The binder covered a patch on glycine cleavage system protein H from a Poribacteria bacterium, where strands with exposed hydrophobic side chains lay between a small loop and an acidic helical stretch. Two helices of the 63-residue minibinder rested across this surface. All structures and binding effects described here were computed, not measured.

Target sequence: MQLLSGIKYTKTHEWIIVTDEINWIATMGIAERVQLIHGDIVFIEMAVIGDEFEAEEIIGQINVVSGETIPIHIPVTGEVIEINELIEENVDVINQSPEGDGWVLKIAFESSVEFESLMDQDDYDMYEEDSDLDPEYLDDDEYDE

Starting binder: SKREKLRRLIKAFRSMVNYFLNELLKLVESGEATEETVSEVLDNLEVFSDFVIQRFKEIAAEP

Computed backbone of the complex, before any changes:
């Protein structure tokens, strides 16, 4: 059974999947939930090839049609080795296929432990349900279950 | 580099403008192009274009 299999998600709504287990290359993007809450992504700025980051560092940002700017975080420690040229030519590819052709970066990553610690689909679905019960992201004083 | 930053910003701006032009085209093709629907798309295009233009100015001012 492969330890590095399956899509993973972050609490900041990035997805990541290992696409080359031999060379430790992962593909990442922006989870569909971002568009479901905020509407279409209309602009993206992101890291350049060769940049190295530690897990959870901000590597870029997106602008959504609602007017919000949302930072993009790297899910795992690594080096950016590829940028999706399709989204550079047409940002709407992200909106049409956020967890497929709308991938954003490829990362040469270093830690299977970091990857395995991320949420799988079931964990993320549960996390999403709990986040939906929070009425807003504006105030942490609100009590909910 | 400044050159690479500008190159990527040009592409991102073109992509964003194209997104809004395609939204207008969808309205025309669906028969839903009204003063209100067209104005909303154009207002959004203007807001985001102003944002990107400011980014151009910031990068151009870098040493």
């Amino acid at each position: 059974m492969q330890l590095l299999s399956g899509i993973k998600y972050t609490k900041t709504h990035e997805w990541i999947i290992v696409t080359d287990e031999i060379n430790w290359i992962a593909t990442m993007g922006i989870a569909e939930r971002v568009q479901l809450i905020h509407g279409d992504i209309v602009f993206i700025e992101m890291a350049v090839i060769g940049d190295e980051f530690e897990a959870e560092e901000i590597i870029g940002q997106i602008n959504v049609v609602s007017g919000e700017t949302i930072p993009i975080h790297i899910p795992v420690t690594g080096e950016v080795i590829e940028i999706n040229e399709l989204i550079e030519e047409n940002v709407d590819v992200i909106n049409q296929s956020p967890e497929g052709d709308g991938w954003v970066l490829k990362i040469a990553f270093e830690s299977s432990v970091e990857f395995e610690s991320l949420m799988d689909q079931d964990d993320y679905d549960m996390y999403e349900e709990d986040s939906d019960l929070d009425p807003e992201y504006l105030d942490d004083d609100e009590y909910d279950e | 580099s400044k050159r690479e930053k500008l190159r990527r910003l040009i592409k991102a701006f073109r992509s964003m403008v194209n997104y809004f032009l395609n939204e207008l085209l969808k309205l025309v093709e669906s028969g839903e192009a009204t003063e209100e629907t067209v104005s909303e798309v154009l207002d959004n295009l203007e807001v985001f274009s102003d944002f990107v233009i400011q980014r151009f100015k910031e990068i151009a001012a870098e040493p």

In the starting design, the binder's first helix placed L9, A12, M16 and F20 over target V42 and F43, while its R8, K11 and R14 formed salt bridges with target E88 and E89. The second helix contributed F48, F51, V52 and R55. Each step made one change to the baseline, the best design up to that point.

## Step 1: F51L

F51L, in the second helix, appeared to have no effect on predicted binding. The phenylalanine had rested against target F43 and N63, whereas leucine only grazed N63. The ring's packing therefore seemed to contribute little, and the starting design remained the baseline.

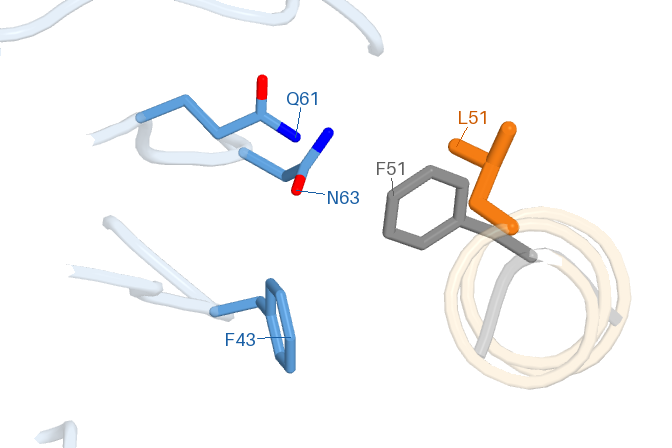
F51L beside target F43, Q61 and N63, with the old side chain gray, the new one orange and target residues blue. Here and below, any dashes link polar atoms that lie close in one sampled model; the text goes by what most predictions agree on, which may be fewer bonds.

## Step 2: Y19F

Predicted affinity went down with Y19F, in the first helix. Phenylalanine kept the ring's contacts with target D40, V42 and D92 but lacked the hydroxyl that had hydrogen-bonded to D40. That bond probably mattered in this baseline, since the variant fell behind even though binder E23 no longer sat close to the like charge of D40. Tyrosine stayed.

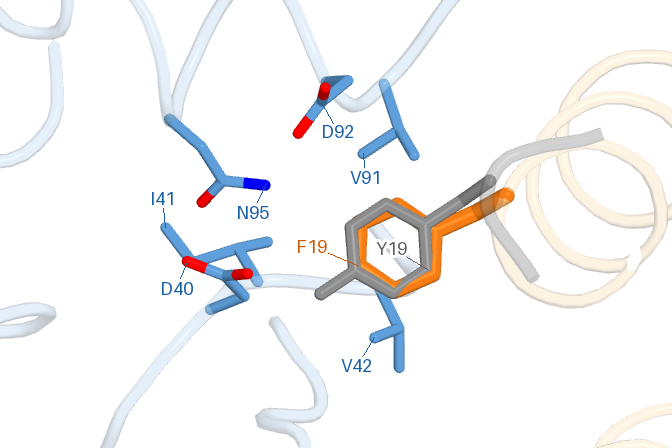
Y19F with target D40, V42 and D92.

## Step 3: R8H

The R8H mutant looked like an improvement in the prediction. From the first helix, arginine had hydrogen-bonded to the backbone of target M46 and A47, touched V48 and I83, and formed a salt bridge with E88. Histidine instead bonded to the backbone of I44 and M46, lay against E45 and hydrogen-bonded to E88. The compact polar ring may have fitted this strand edge better, and R8H entered the baseline.

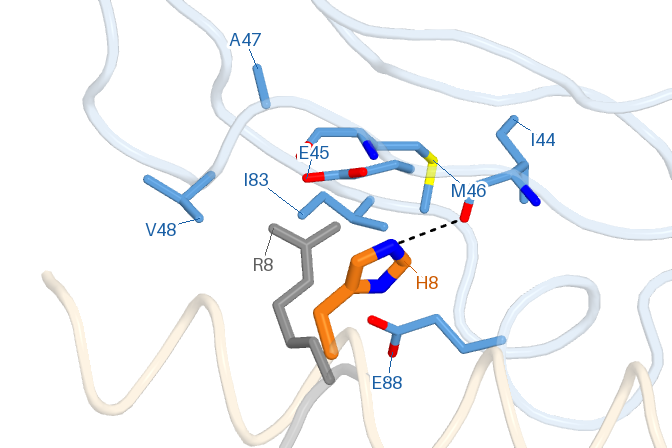
R8H among target I44, E45, M46, A47 and E88.

## Step 4: E4M

E4M, near the start of the first helix, appeared to impair predicted binding severely. Glutamate had leaned on target V48, but the variant could not be placed reliably on the target, so no contacts were available to explain the drop. The change was discarded.

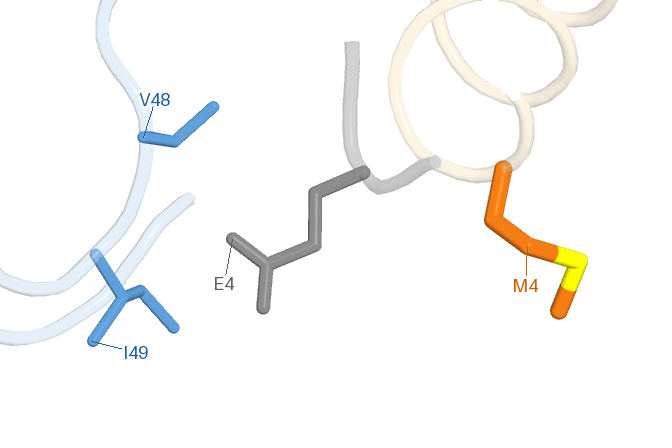
E4M laid onto the earlier design's pose, near target V48 and I49.

## Step 5: R55G

Predicted affinity for the R55G variant fell. Arginine in the second helix had formed a salt bridge with target E45, while glycine made no lasting contact. Binder H8 also lost its bonds to the backbone of target I44 and M46, although binder S15 gained one to that of I87. The missing charge pair was a likely cause, perhaps along with glycine's tendency to loosen helices. R55 was retained.

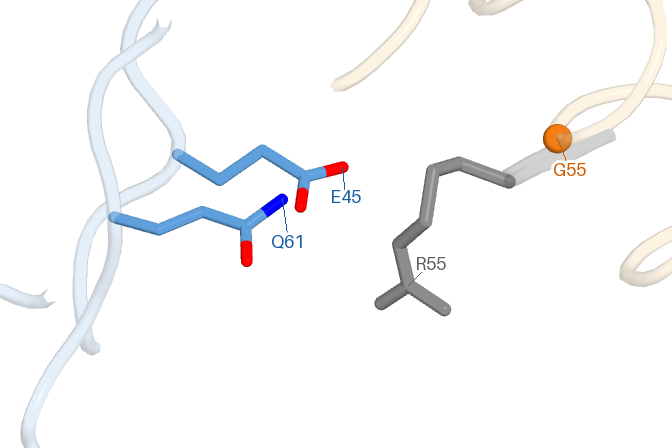
R55G opposite target E45 and Q61.

## Step 6: F51V

Honestly, the F51V mutant looked like a wash in the model. Like leucine before it, valine gave up target F43 and only brushed N63, again suggesting that hydrophobic bulk counted for little here. The baseline did not move.

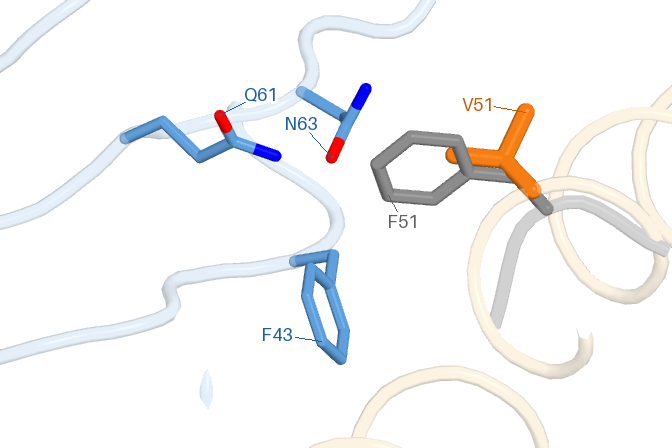
F51V near target F43, Q61 and N63.

## Step 7: F51K

F51K appeared to improve predicted binding. Lysine traded the ring's contacts with target F43 and N63 for a hydrogen bond to the backbone of G67, and binder L9 picked up contact with target E45. Since removing the ring had been neutral with leucine and valine, the gain plausibly came from lysine's long reach and charged amine, well suited to a backbone carbonyl on an acidic target. F51K was carried forward with R8H.

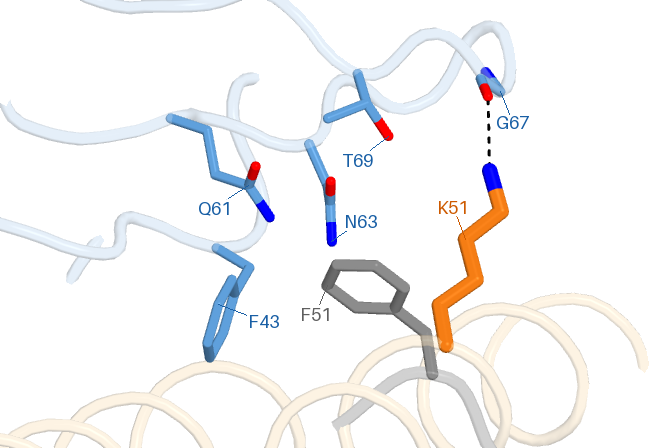
F51K with target F43, N63, G67 and T69.

## Step 8: F48N

Predicted affinity rose sharply with F48N, in the second helix. Phenylalanine had lain across target V42, N63, V64, V65 and G67. Asparagine hydrogen-bonded to N63 and to the backbone of V64 and V65. Binder Y19 and N44 also settled against target V65, and binder K51 against G67, while binder H8 lost contact with M46.

An amide can both donate and accept hydrogen bonds, so it probably satisfied polar groups that the ring had merely covered. Its smaller size may also have let its neighbors approach the loop. F48N joined the baseline.

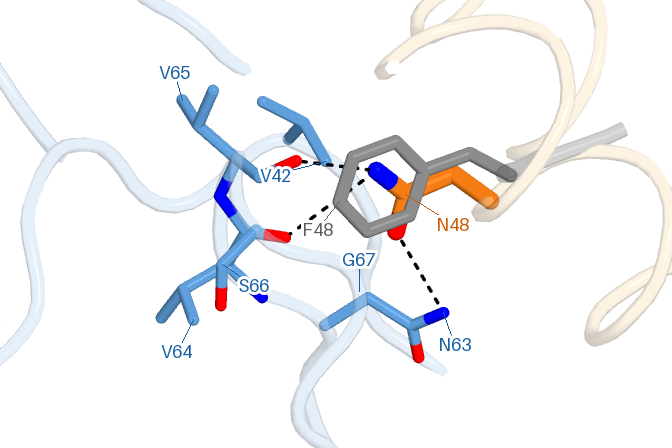
F48N alongside target V42 and the stretch from N63 to G67.

## Step 9: V52F

The V52F mutant looked no better or worse in the prediction. Either side chain reached from the second helix to target F43. With the larger one, binder N48 lost its bond to target N63, and binder R14 its salt bridge to E89. Extra bulk brought no net benefit, and valine stayed.

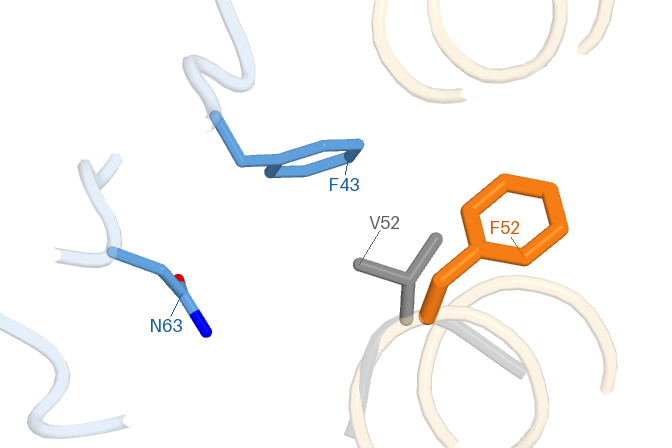
V52F beside target F43 and N63.

## Step 10: K11L

K11L, in the first helix, appeared to leave predicted binding unchanged. Leucine still lay against target E88 but could not form lysine's salt bridge, and the bridge from binder R14 to target E89 disappeared too. Such pairs often contribute little when water competes for them, which may have applied here. Lysine was kept.

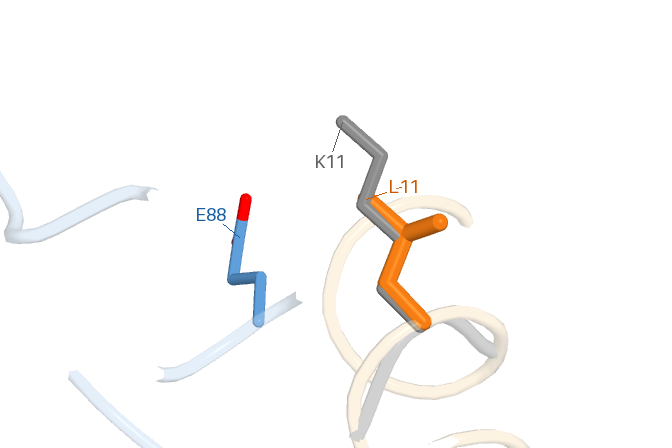
K11L next to target E88.

## Step 11: E4L

Predicted affinity for the E4L variant stayed about the same. Leucine made only glancing contact with target V48, where glutamate had rested, and binder H8 now touched V48. Glutamate thus seemed dispensable, so loss of its charge was an unlikely explanation for the methionine result on an earlier baseline. E4L was not adopted.

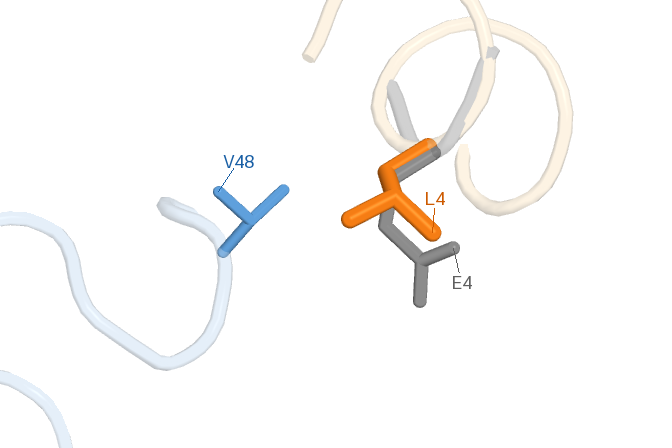
E4L near target V48.

## Step 12: S15L

The S15L mutant looked like a step backward in the model. Serine in the first helix had hydrogen-bonded to the backbone of target V91, whereas leucine pressed against E88, E89 and N90. Binder Y19 lost its packing with target D40 and D92, and binder R14 its bridge to E89, though binder F20 gained contact with V65. The larger side chain probably disturbed a close fit as well as removing a bond, and serine remained.

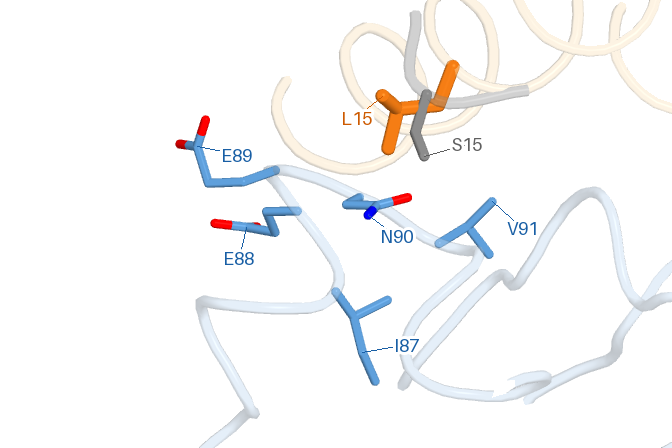
S15L with target residues I87 through V91.

## Step 13: Y19F

Y19F, repeated on the newer baseline, appeared to make no difference to predicted binding. The hydrogen bond to target D40 vanished again, and binder R14 lost its bridge to E89. This time the ring kept its contacts with target D40, V42, V65 and D92 and added V91. That broader packing may have offset the missing hydroxyl, a reminder that a change's effect depends on its surroundings. The baseline kept tyrosine.

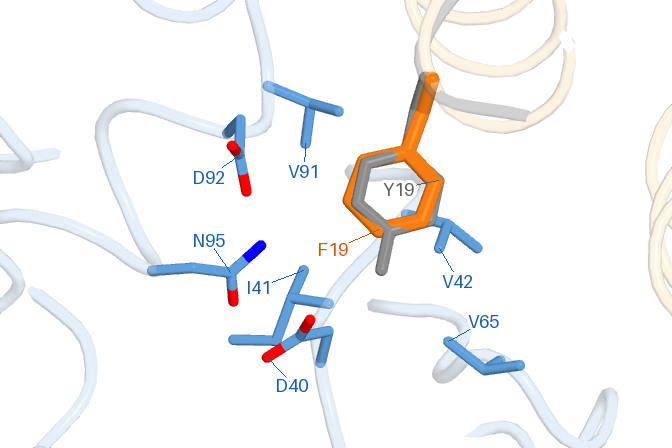
Y19F among target D40, V42, V65, V91 and D92.

## Step 14: H8M

Predicted affinity held steady with H8M. In this baseline, histidine no longer made its earlier backbone bonds, but touched target I83 and E88 and hydrogen-bonded to E88. Methionine nestled against target M46, V48 and I83, while binder R14 lost its bridge to E89. Hydrophobic packing apparently stood in for the polar contact, and histidine stayed.

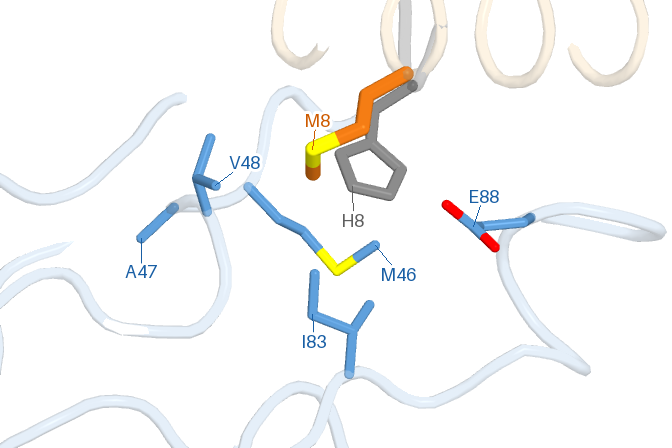
H8M with target M46, V48, I83 and E88.

## Step 15: V47P

V47P appeared to weaken predicted binding. Valine had only skimmed target S66 and G67, proline skimmed S66, and binder K51 gained a hydrogen bond to target T69. These contacts did not explain the loss. Proline lacks a backbone NH and may have distorted the second helix right beside binder N48. The change was dropped.

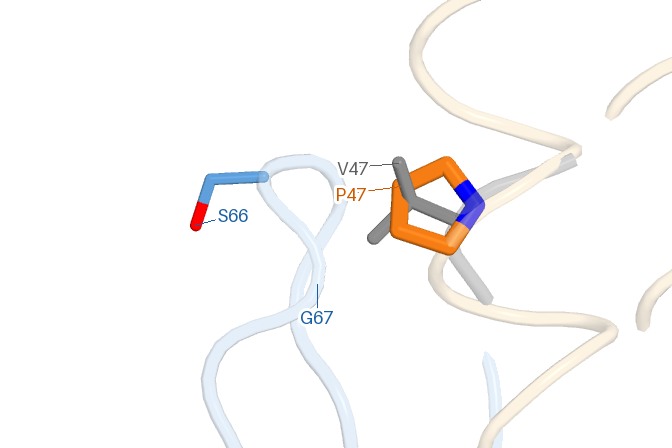
V47P beside target S66 and G67.

## Step 16: K5E

The K5E mutant looked like a wash in the prediction. Both side chains, early in the first helix, scarcely reached target V48. The position was probably too peripheral for a charge reversal to matter, and the baseline stood.

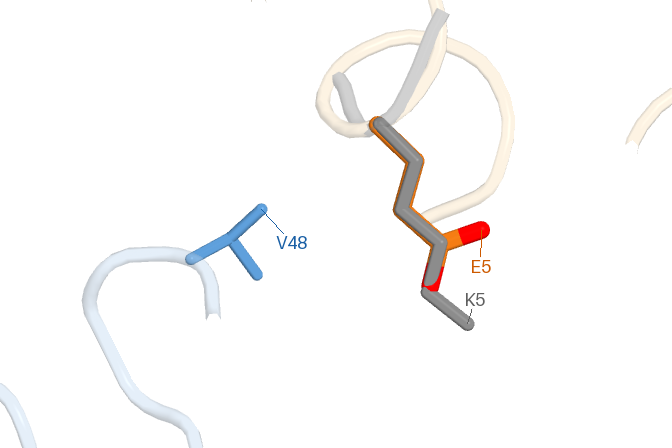
K5E near target V48.

## What the predictions favored

The best design carried R8H, F51K and F48N, and its predicted binding was far better than that of the start, with a confidently modelled interface.

Final binder: SKREKLRHLIKAFRSMVNYFLNELLKLVESGEATEETVSEVLDNLEVNSDKVIQRFKEIAAEP

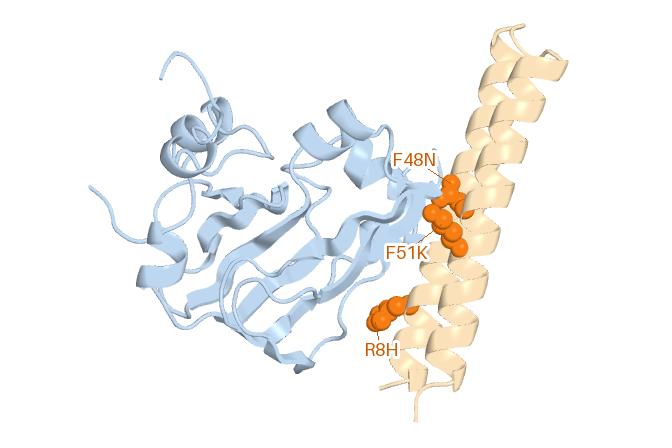
The final complex, with the target pale blue, the binder pale orange and the side chains from R8H, F48N and F51K as orange spheres.

The favored design kept a hydrophobic center, with binder L9, A12, M16, F20 and V52 covering target V42 and F43, though only position 52 of these was varied. The gains came from polar side chains around that center. Above all, the predictions favored a small amide at binder position 48, facing target N63 to V65, along with lysine at 51 reaching the G67 backbone. At position 8, histidine outperformed arginine, and methionine later did about as well as histidine.

The predictions also favored keeping a small hydrogen-bonding residue at binder position 15 and arginine at 55, opposite target E45. Tyrosine was the safer aromatic at 19, while the charges at 5 and 11 seemed optional. The changes to avoid were leucine at 15, glycine at 55, proline at 47 and, for reasons that remained unclear, methionine at 4.